Resurfacing a minibinder strand by strand on a chromatin-reader fold

The target is a putative transcription coactivator from Bilateria, and the surface covered here has two neighboring parts. One is a pocket lined by target residues Val13, Tyr16, Trp19, Phe42 and Glu47. The other is a pair of exposed strand stretches, Thr48 to Thr50 and Leu93 to Leu100, whose backbones can pair with a strand from a partner. The sequence resembles a PWWP domain, a fold known for using an aromatic pocket to recognize methylated lysine on histones.

Target sequence: MSFNVGDRVFAKVRGYPPWPARVEDCIGDKSKPKAQKYSVLFYGTYETATLGPKDLFAYKDFKDKYGQQQKRKFFNEGLWEIENNPTVTPPGLGGLAAKLQ

The binder is a minibinder of 91 residues. Its first strand runs along the target's exposed strands, its first helix lies near the target's C-terminal end, and a loop around residues 70 to 75 reaches the pocket. In the starting model, the binder's Arg11 and Ile13 pair through their backbones with the target's Thr48 and Thr50, Arg72 reaches the backbone of Gly44, and Phe75 sits in the pocket.

Starting binder sequence: GVERLYNLIKRHIELDDDDDLVYKFTLQFDNQTYTISFYQKNKKLRYDRKVSKSLKKELKRVLKAILRYQRRFPFMRFYDDFDDFDDEDEE

Co-folded model of the target and the binder:
């Protein structure tokens, strides 16, 4: 029930399927492992989230269960990335700037 | 009107004290950053600093426009509902 930085996981956010992600940070007191939090990066969308260990599932153990293609935008791109380019540096959201009057 | 350039530099999801989803968006313009937090269950917006009523309107309009054009936000479909949310002011 513990994860390390760089681990590949499926990460569960309420209302969505478990999503391919990478652990980016481990937050909290090591002496209290059930209180650990993890910052994850979602493949495909490059959003981040802070989640507890109950919402994370090791990629290699759950690939067959959660790694099926889906119609959700960027999910299949995320599945490709977690397998084929898991160390990707996100391109950042600033590739689109709004200019308003 | 004033021409301004806005960048969405971060989208983050976390749980608040009641396990409710909070979506956080960090916008940058004019060397300033603004983090807007959307509390999904209560449909509340919070700002990380004091902002005038007119700036709140501008920031909401800009964020809504960015989210519609980027289309990389599968965890949230709230952009049509932005104008219905309660604002909380920082004192």

Structures and outcomes alike are computed: a structure prediction model built each complex, and its confidence in the interface stood in for binding. Nothing here was measured. Each variant was compared with the parent sequence, meaning the best design up to that point.

1. The first variant was Tyr6Trp, on the binder's first strand. It is predicted to bind about as well as the parent sequence, which stayed unchanged. Tyr6 had packed against the target's Ala98. Trp6 instead paired through its backbone with Leu96, and the packing on Ala98 was no longer seen. One contact replaced another, which may be why the swap made little difference.

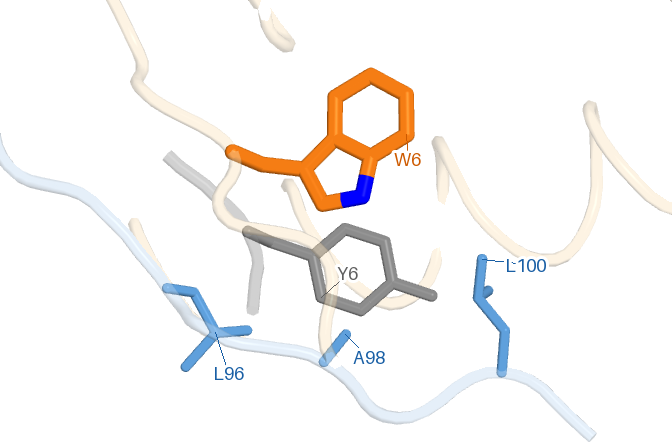
Close-up of Tyr6Trp near the target's Leu96, Ala98 and Leu100, with the old side chain in gray, the new one in orange and the target's residues in blue. Throughout, dashed lines are the polar contacts of just the one model drawn; the text follows the consensus of the predictions, so the two can differ.

2. Next came Glu14Gln, further along the same strand. This variant is predicted to bind worse, so Glu14 stayed. The swap removes a negative charge while keeping the side chain's size similar. Glu14 had only grazed the target's Thr50, and Gln14 made no lasting contact at all. Elsewhere, the backbone hydrogen bond from the binder's Pro74 to Tyr16 disappeared. Contacts this sparse don't really explain the drop.

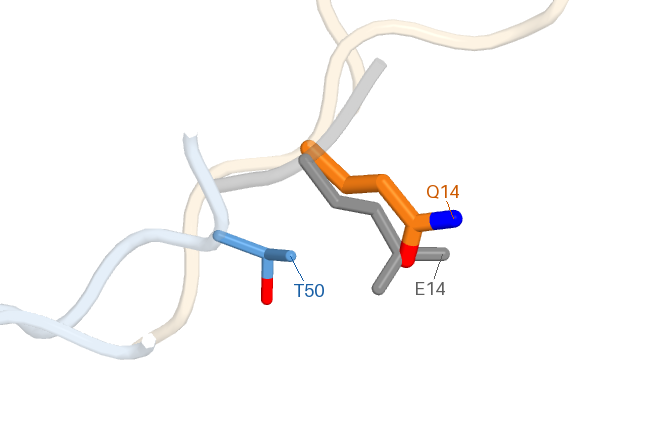
Close-up of Glu14Gln beside the target's Thr50.

3. Val2Lys + Arg4Leu changed two residues near the start of the first strand. The pair is predicted to bind better than the parent sequence, and both swaps were carried forward. Before, Val2 and Arg4 had made only light contact with the target's Leu100 and Ala98. Afterward, Lys2 paired through its backbone with Leu100, while Leu4 paired with Ala98 and packed on Leu100. The binder's Asp20 also gained a salt bridge with Arg14, though Arg72 lost its hydrogen bond to the backbone of Gly44. A greasy leucine probably suits the nonpolar Ala98 and Leu100 better than a charged arginine does, but the two swaps were never tested apart.

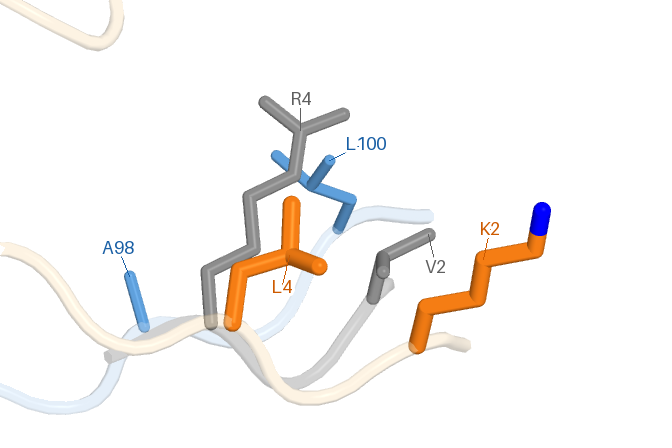
Close-up of Val2Lys + Arg4Leu by the target's Ala98 and Leu100, with the old binder laid onto the new pose.

4. Phe75Gln altered the loop residue at the pocket. The variant is predicted to bind worse, and Phe75 was kept. In the parent sequence, Phe75 packed on the target's Tyr16 and Glu47; Gln75 held no steady contact. Pro74 next door lost its backbone hydrogen bond to Tyr16, and a new contact between the binder's Tyr69 and Leu96 did not make up for it. The likely reason is that a polar, non-aromatic side chain is a poor substitute for a phenyl ring beside an aromatic pocket.

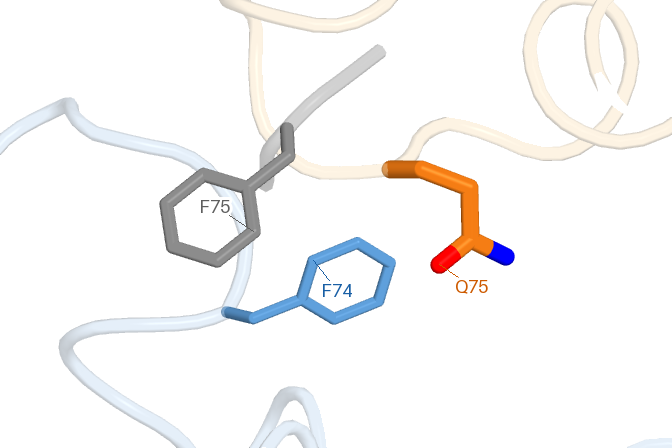
Close-up of Phe75Gln near the target's Phe74, with the old binder laid onto the new pose.

5. With Asp19Gly, a charged residue on the binder's second strand was cut back to a hydrogen. It is predicted to bind about as well as the parent sequence, so nothing was carried forward. Asp19 had made a backbone hydrogen bond to the target's Arg14, and Gly19 only brushed that residue. Other changes ran both ways: the binder's Asn7 gained a hydrogen bond to the backbone of Gly95, while Arg11 lost a salt bridge with Glu47. These shifts may have canceled out.

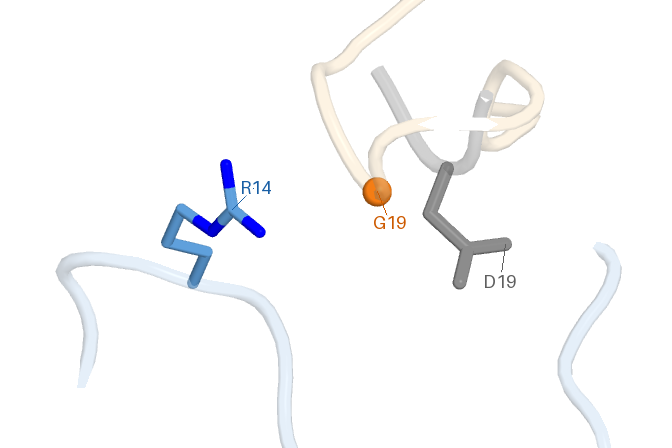
Close-up of Asp19Gly beside the target's Arg14.

6. Phe73Met was a swap in the pocket loop, two residues before Phe75. This one is predicted to bind better, and Met73 joined the parent sequence. Phe73 had touched the target's Thr45, Glu47 and Phe74 lightly, and Met73 touched only Glu47, just as lightly. The clearer gains were at a distance: the binder's Tyr6 packed on Leu96, Asn7 bonded to the backbone of Gly95, and Arg61 packed on Leu100. Against that, Arg11 lost its salt bridge with Glu47 and Asp19 its backbone bond to Arg14. The local contacts do not account for the improvement.

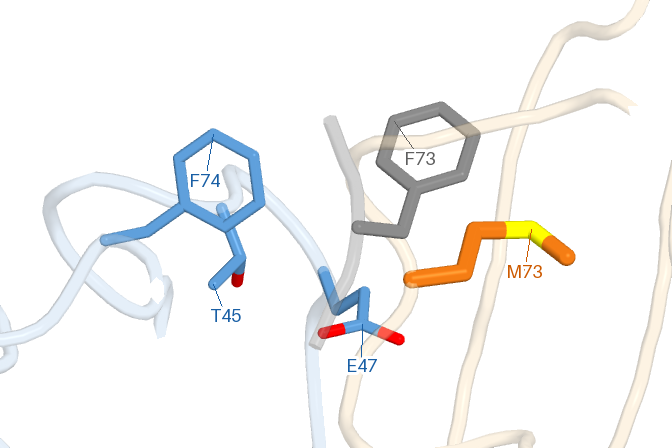
Close-up of Phe73Met near the target's Thr45, Glu47 and Phe74.

7. Tyr6Phe returned to the position tried first, this time removing only the ring's hydroxyl. The variant is predicted to bind better than the parent sequence, and Phe6 was kept. Both residues paired through the backbone with the target's Leu96 and packed on it, although Phe6 gave up the packing on Ala98. The binder's Arg11 gained a hydrogen bond to the backbone of Tyr46, and Asn7 lost its own to Gly95. One plausible reading is that a ring with no polar group fits this nonpolar stretch well, while the bulkier tryptophan, tested in an earlier parent, brought no such gain.

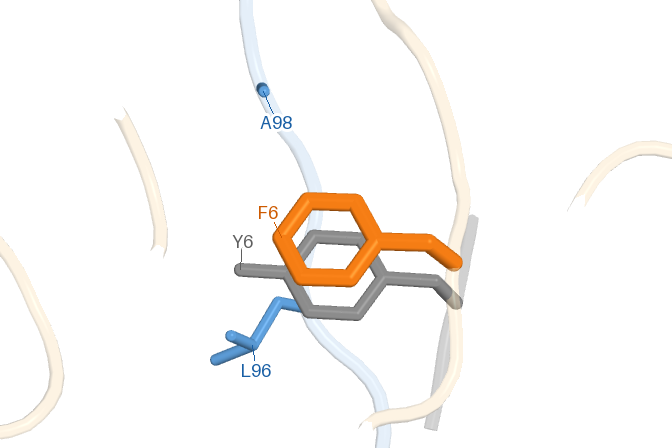
Close-up of Tyr6Phe against the target's Leu96 and Ala98.

8. Arg61Glu reversed a charge on the binder's first helix. It is predicted to bind better, and Glu61 was carried forward. Arg61 had packed on the target's Leu100 and hydrogen-bonded to the backbone of Gln101; Glu61 kept the packing but lost that bond. Along the first strand, Glu3 and Phe6 now packed on Ala97, and Leu8 paired through its backbone with Gly94. A negative charge may simply be more welcome near the target's Lys99, though no salt bridge between the two was seen.

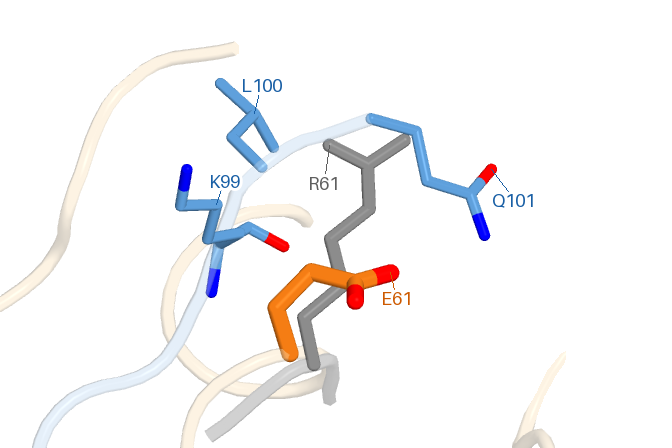
Close-up of Arg61Glu near the target's Lys99, Leu100 and Gln101.

9. Arg72Asn + Phe75Ala shortened two side chains in the pocket loop. Together they are predicted to bind far worse, and the parent sequence stood. Arg72 had formed a salt bridge with the target's Glu77, hydrogen-bonded to the backbone of Gly44, and packed on Thr45 and Phe74. Asn72 only grazed Lys73 and Phe74. Phe75 had filled the pocket from Val13 to Glu47, whereas Ala75 barely met Tyr16. Both losses could plausibly hurt, and this variant can't divide the blame.

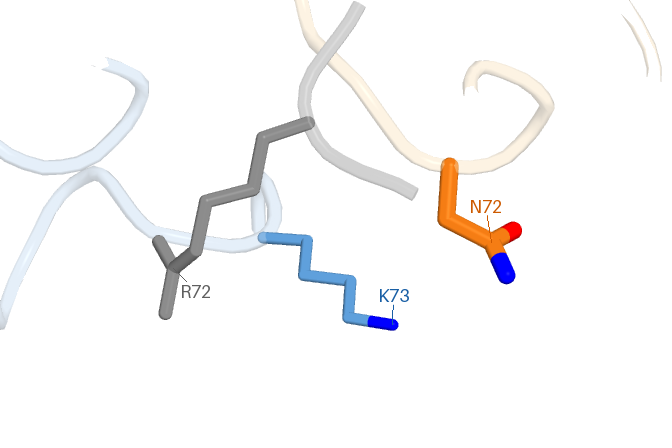
Close-up of Arg72Asn near the target's Lys73, with the old binder laid onto the new pose.

10. Leu5Met + Arg72Asn kept Phe75 in place and paired the asparagine with a change on the first strand. The variant is predicted to bind worse, so neither swap was kept. Met5 packed on the target's Ala97 just as Leu5 had. Asn72 now hydrogen-bonded to Lys73 and packed on it, but the contacts with Gly44, Thr45, Phe74 and Glu77 were gone. That makes position 72 the more visible loss, though the swaps were not separated.

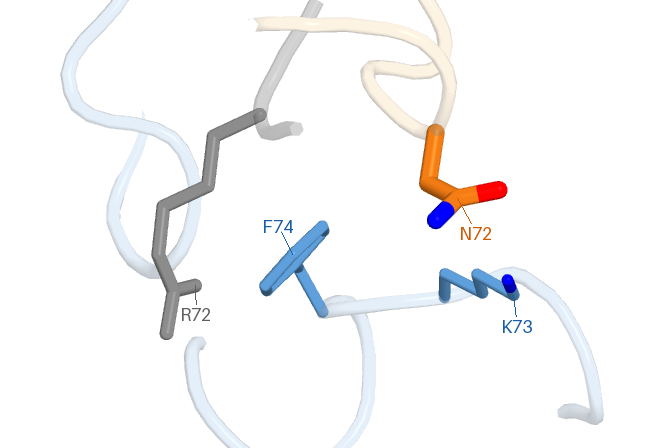
Close-up of Arg72Asn near the target's Lys73 and Phe74, with the old binder laid onto the new pose.

11. Arg72Gln tested position 72 alone. It is predicted to bind far worse than the parent sequence, and Arg72 stayed. Gln72 kept only a faint touch on the target's Phe74, losing the salt bridge with Glu77 and the hydrogen bond to the backbone of Gly44. Glutamine is polar but uncharged, so it cannot replace that salt bridge, which probably explains part of the fall.

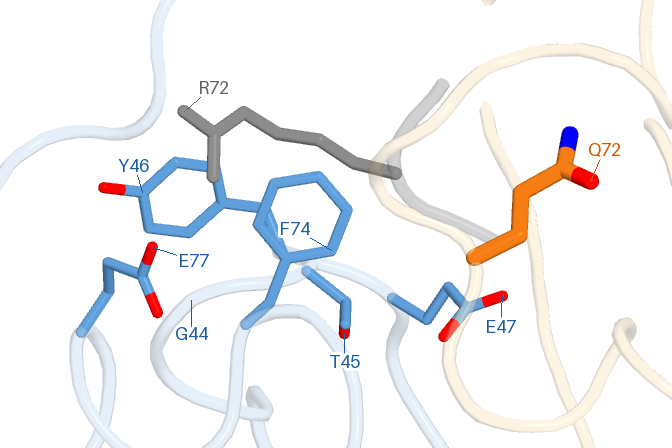
Close-up of Arg72Gln among the target's Gly44, Thr45, Tyr46, Glu47, Phe74 and Glu77.

12. Arg72Lys kept the positive charge at that position. Even so, the variant is predicted to bind far worse, and the arginine was retained. Lys72 lightly touched the target's Lys73 and Phe74 and made neither the salt bridge with Glu77 nor the bond to Gly44. Charge alone, it seems, is not enough here; the longer, broader head group of arginine appears to matter too.

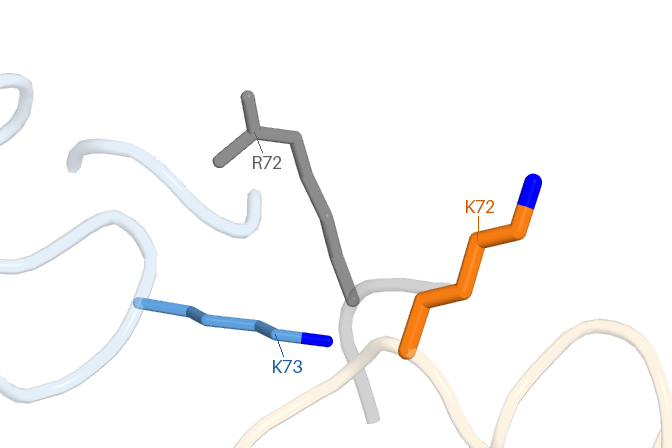
Close-up of Arg72Lys near the target's Lys73, with the old binder laid onto the new pose.

13. Arg72Leu + Phe75Met put two flexible, nonpolar side chains into the loop. The pair is predicted to bind far worse, leaving the parent sequence as it was. Leu72 packed on the target's Glu47, an acidic partner that offers little to a greasy side chain, and Met75 barely reached Tyr16. The binder's Arg71 did pick up a hydrogen bond to the backbone of Gly44 and packing on Phe74, but this did not rescue the design. Again, the two effects cannot be told apart.

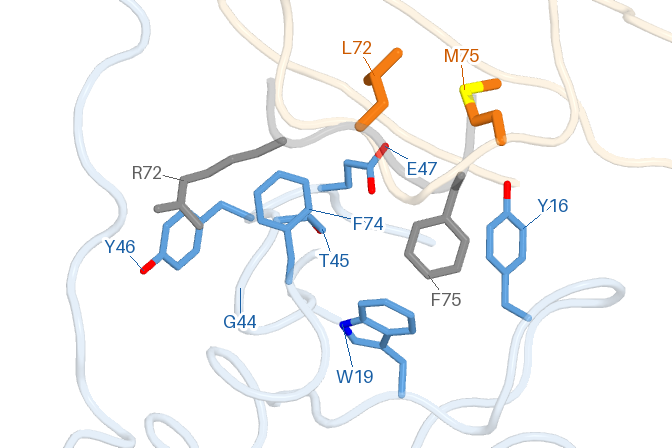
Close-up of Arg72Leu + Phe75Met among the target's Tyr16, Trp19, Gly44, Thr45, Tyr46, Glu47 and Phe74.

14. Leu15Ala trimmed a side chain at the far end of the first strand. Its predicted binding is about the same, and Leu15 remained. Leu15 had packed on the target's Leu51, and Ala15 made no steady contact. Nearby, the salt bridge to Arg14 passed from the binder's Asp20 to Asp19. The packing on Leu51 seems to add little.

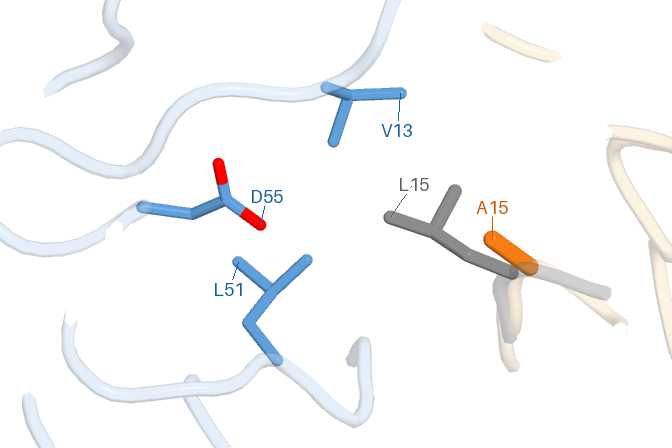
Close-up of Leu15Ala near the target's Val13, Leu51 and Asp55.

15. Lys57Arg + Met73Leu joined a helix swap to one in the pocket loop. This variant is predicted to bind far worse, and neither change was kept. Arg57 packed on the target's Leu100 as Lys57 had. Leu73 gained packing on Thr45 and Phe74, yet Arg11 lost its hydrogen bond to the backbone of Tyr46, and His12 lost its own to the backbone of Thr50. The added packing at 73 plainly did not help overall, but the contacts don't show which swap did the damage.

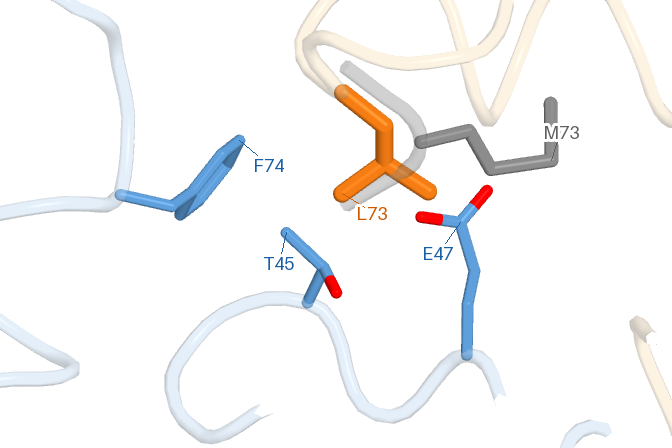
Close-up of Met73Leu near the target's Thr45, Glu47 and Phe74.

16. Arg71Tyr changed the loop residue just before Arg72. It is predicted to bind about as well as the parent sequence, which was left unchanged. Arg71 had hardly met the target's Phe74, while Tyr71 packed on Leu93 and Leu96. In exchange, the binder's Leu8 lost its backbone pairing with Gly94, and Arg11 its packing on Leu93. New aromatic contact may have been offset by those losses.

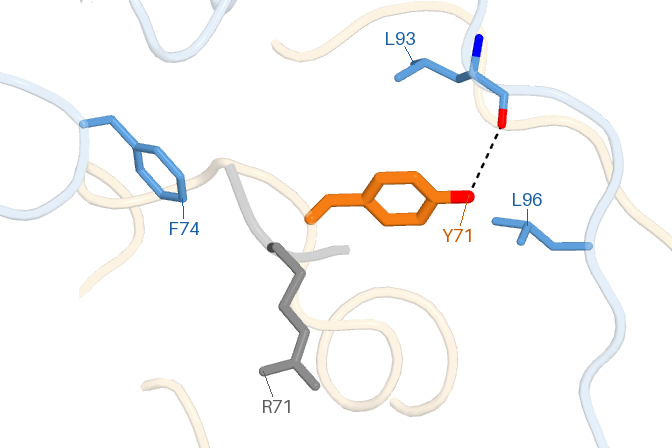
Close-up of Arg71Tyr near the target's Phe74, Leu93 and Leu96.

The best design overall is therefore the one that emerged from Arg61Glu, carrying Val2Lys, Arg4Leu, Tyr6Phe, Arg61Glu and Phe73Met. It is predicted to bind far better than the starting design, with a confidently modeled interface.

Final binder sequence: GKELLFNLIKRHIELDDDDDLVYKFTLQFDNQTYTISFYQKNKKLRYDRKVSKSLKKELKEVLKAILRYQRRMPFMRFYDDFDDFDDEDEE

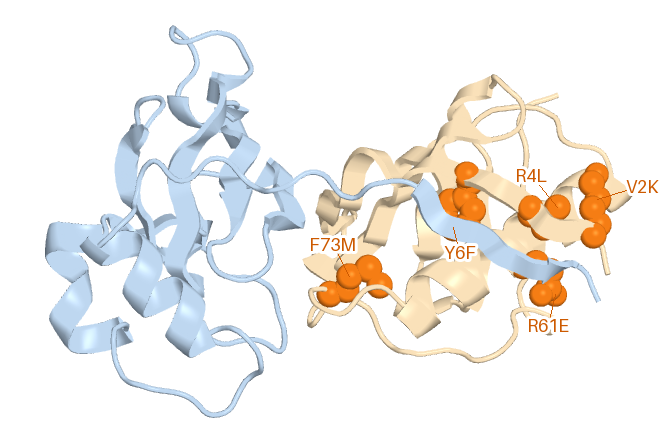
The whole final complex, with the target in pale blue, the binder in pale orange and the side chains that differ from the start as orange spheres.

Taken together, the predictions favor a binder that pairs its first strand with the target's exposed strands and anchors a loop at the pocket. Position 72 gives the clearest lesson: it wants arginine, which can reach both Glu77 and the backbone of Gly44. Glutamine and lysine each failed there alone, and asparagine and leucine fared no better in combination. Position 75 wants a large aromatic such as phenylalanine; glutamine was worse on its own, while alanine and methionine were tried only alongside changes to Arg72.

On the first strand, the predictions favor phenylalanine at position 6 and, with less certainty, leucine at position 4, facing the nonpolar run from Leu96 to Leu100. Glutamic acid is preferred at 61, near Lys99, and at 14, where the reason is unclear. Methionine is favored over phenylalanine at 73, and leucine there is doubtful. Positions 15, 19 and 71 tolerated the single swaps tried. What to avoid is trading away Arg72 or the ring of Phe75, or assuming that extra packing elsewhere will make up for their loss.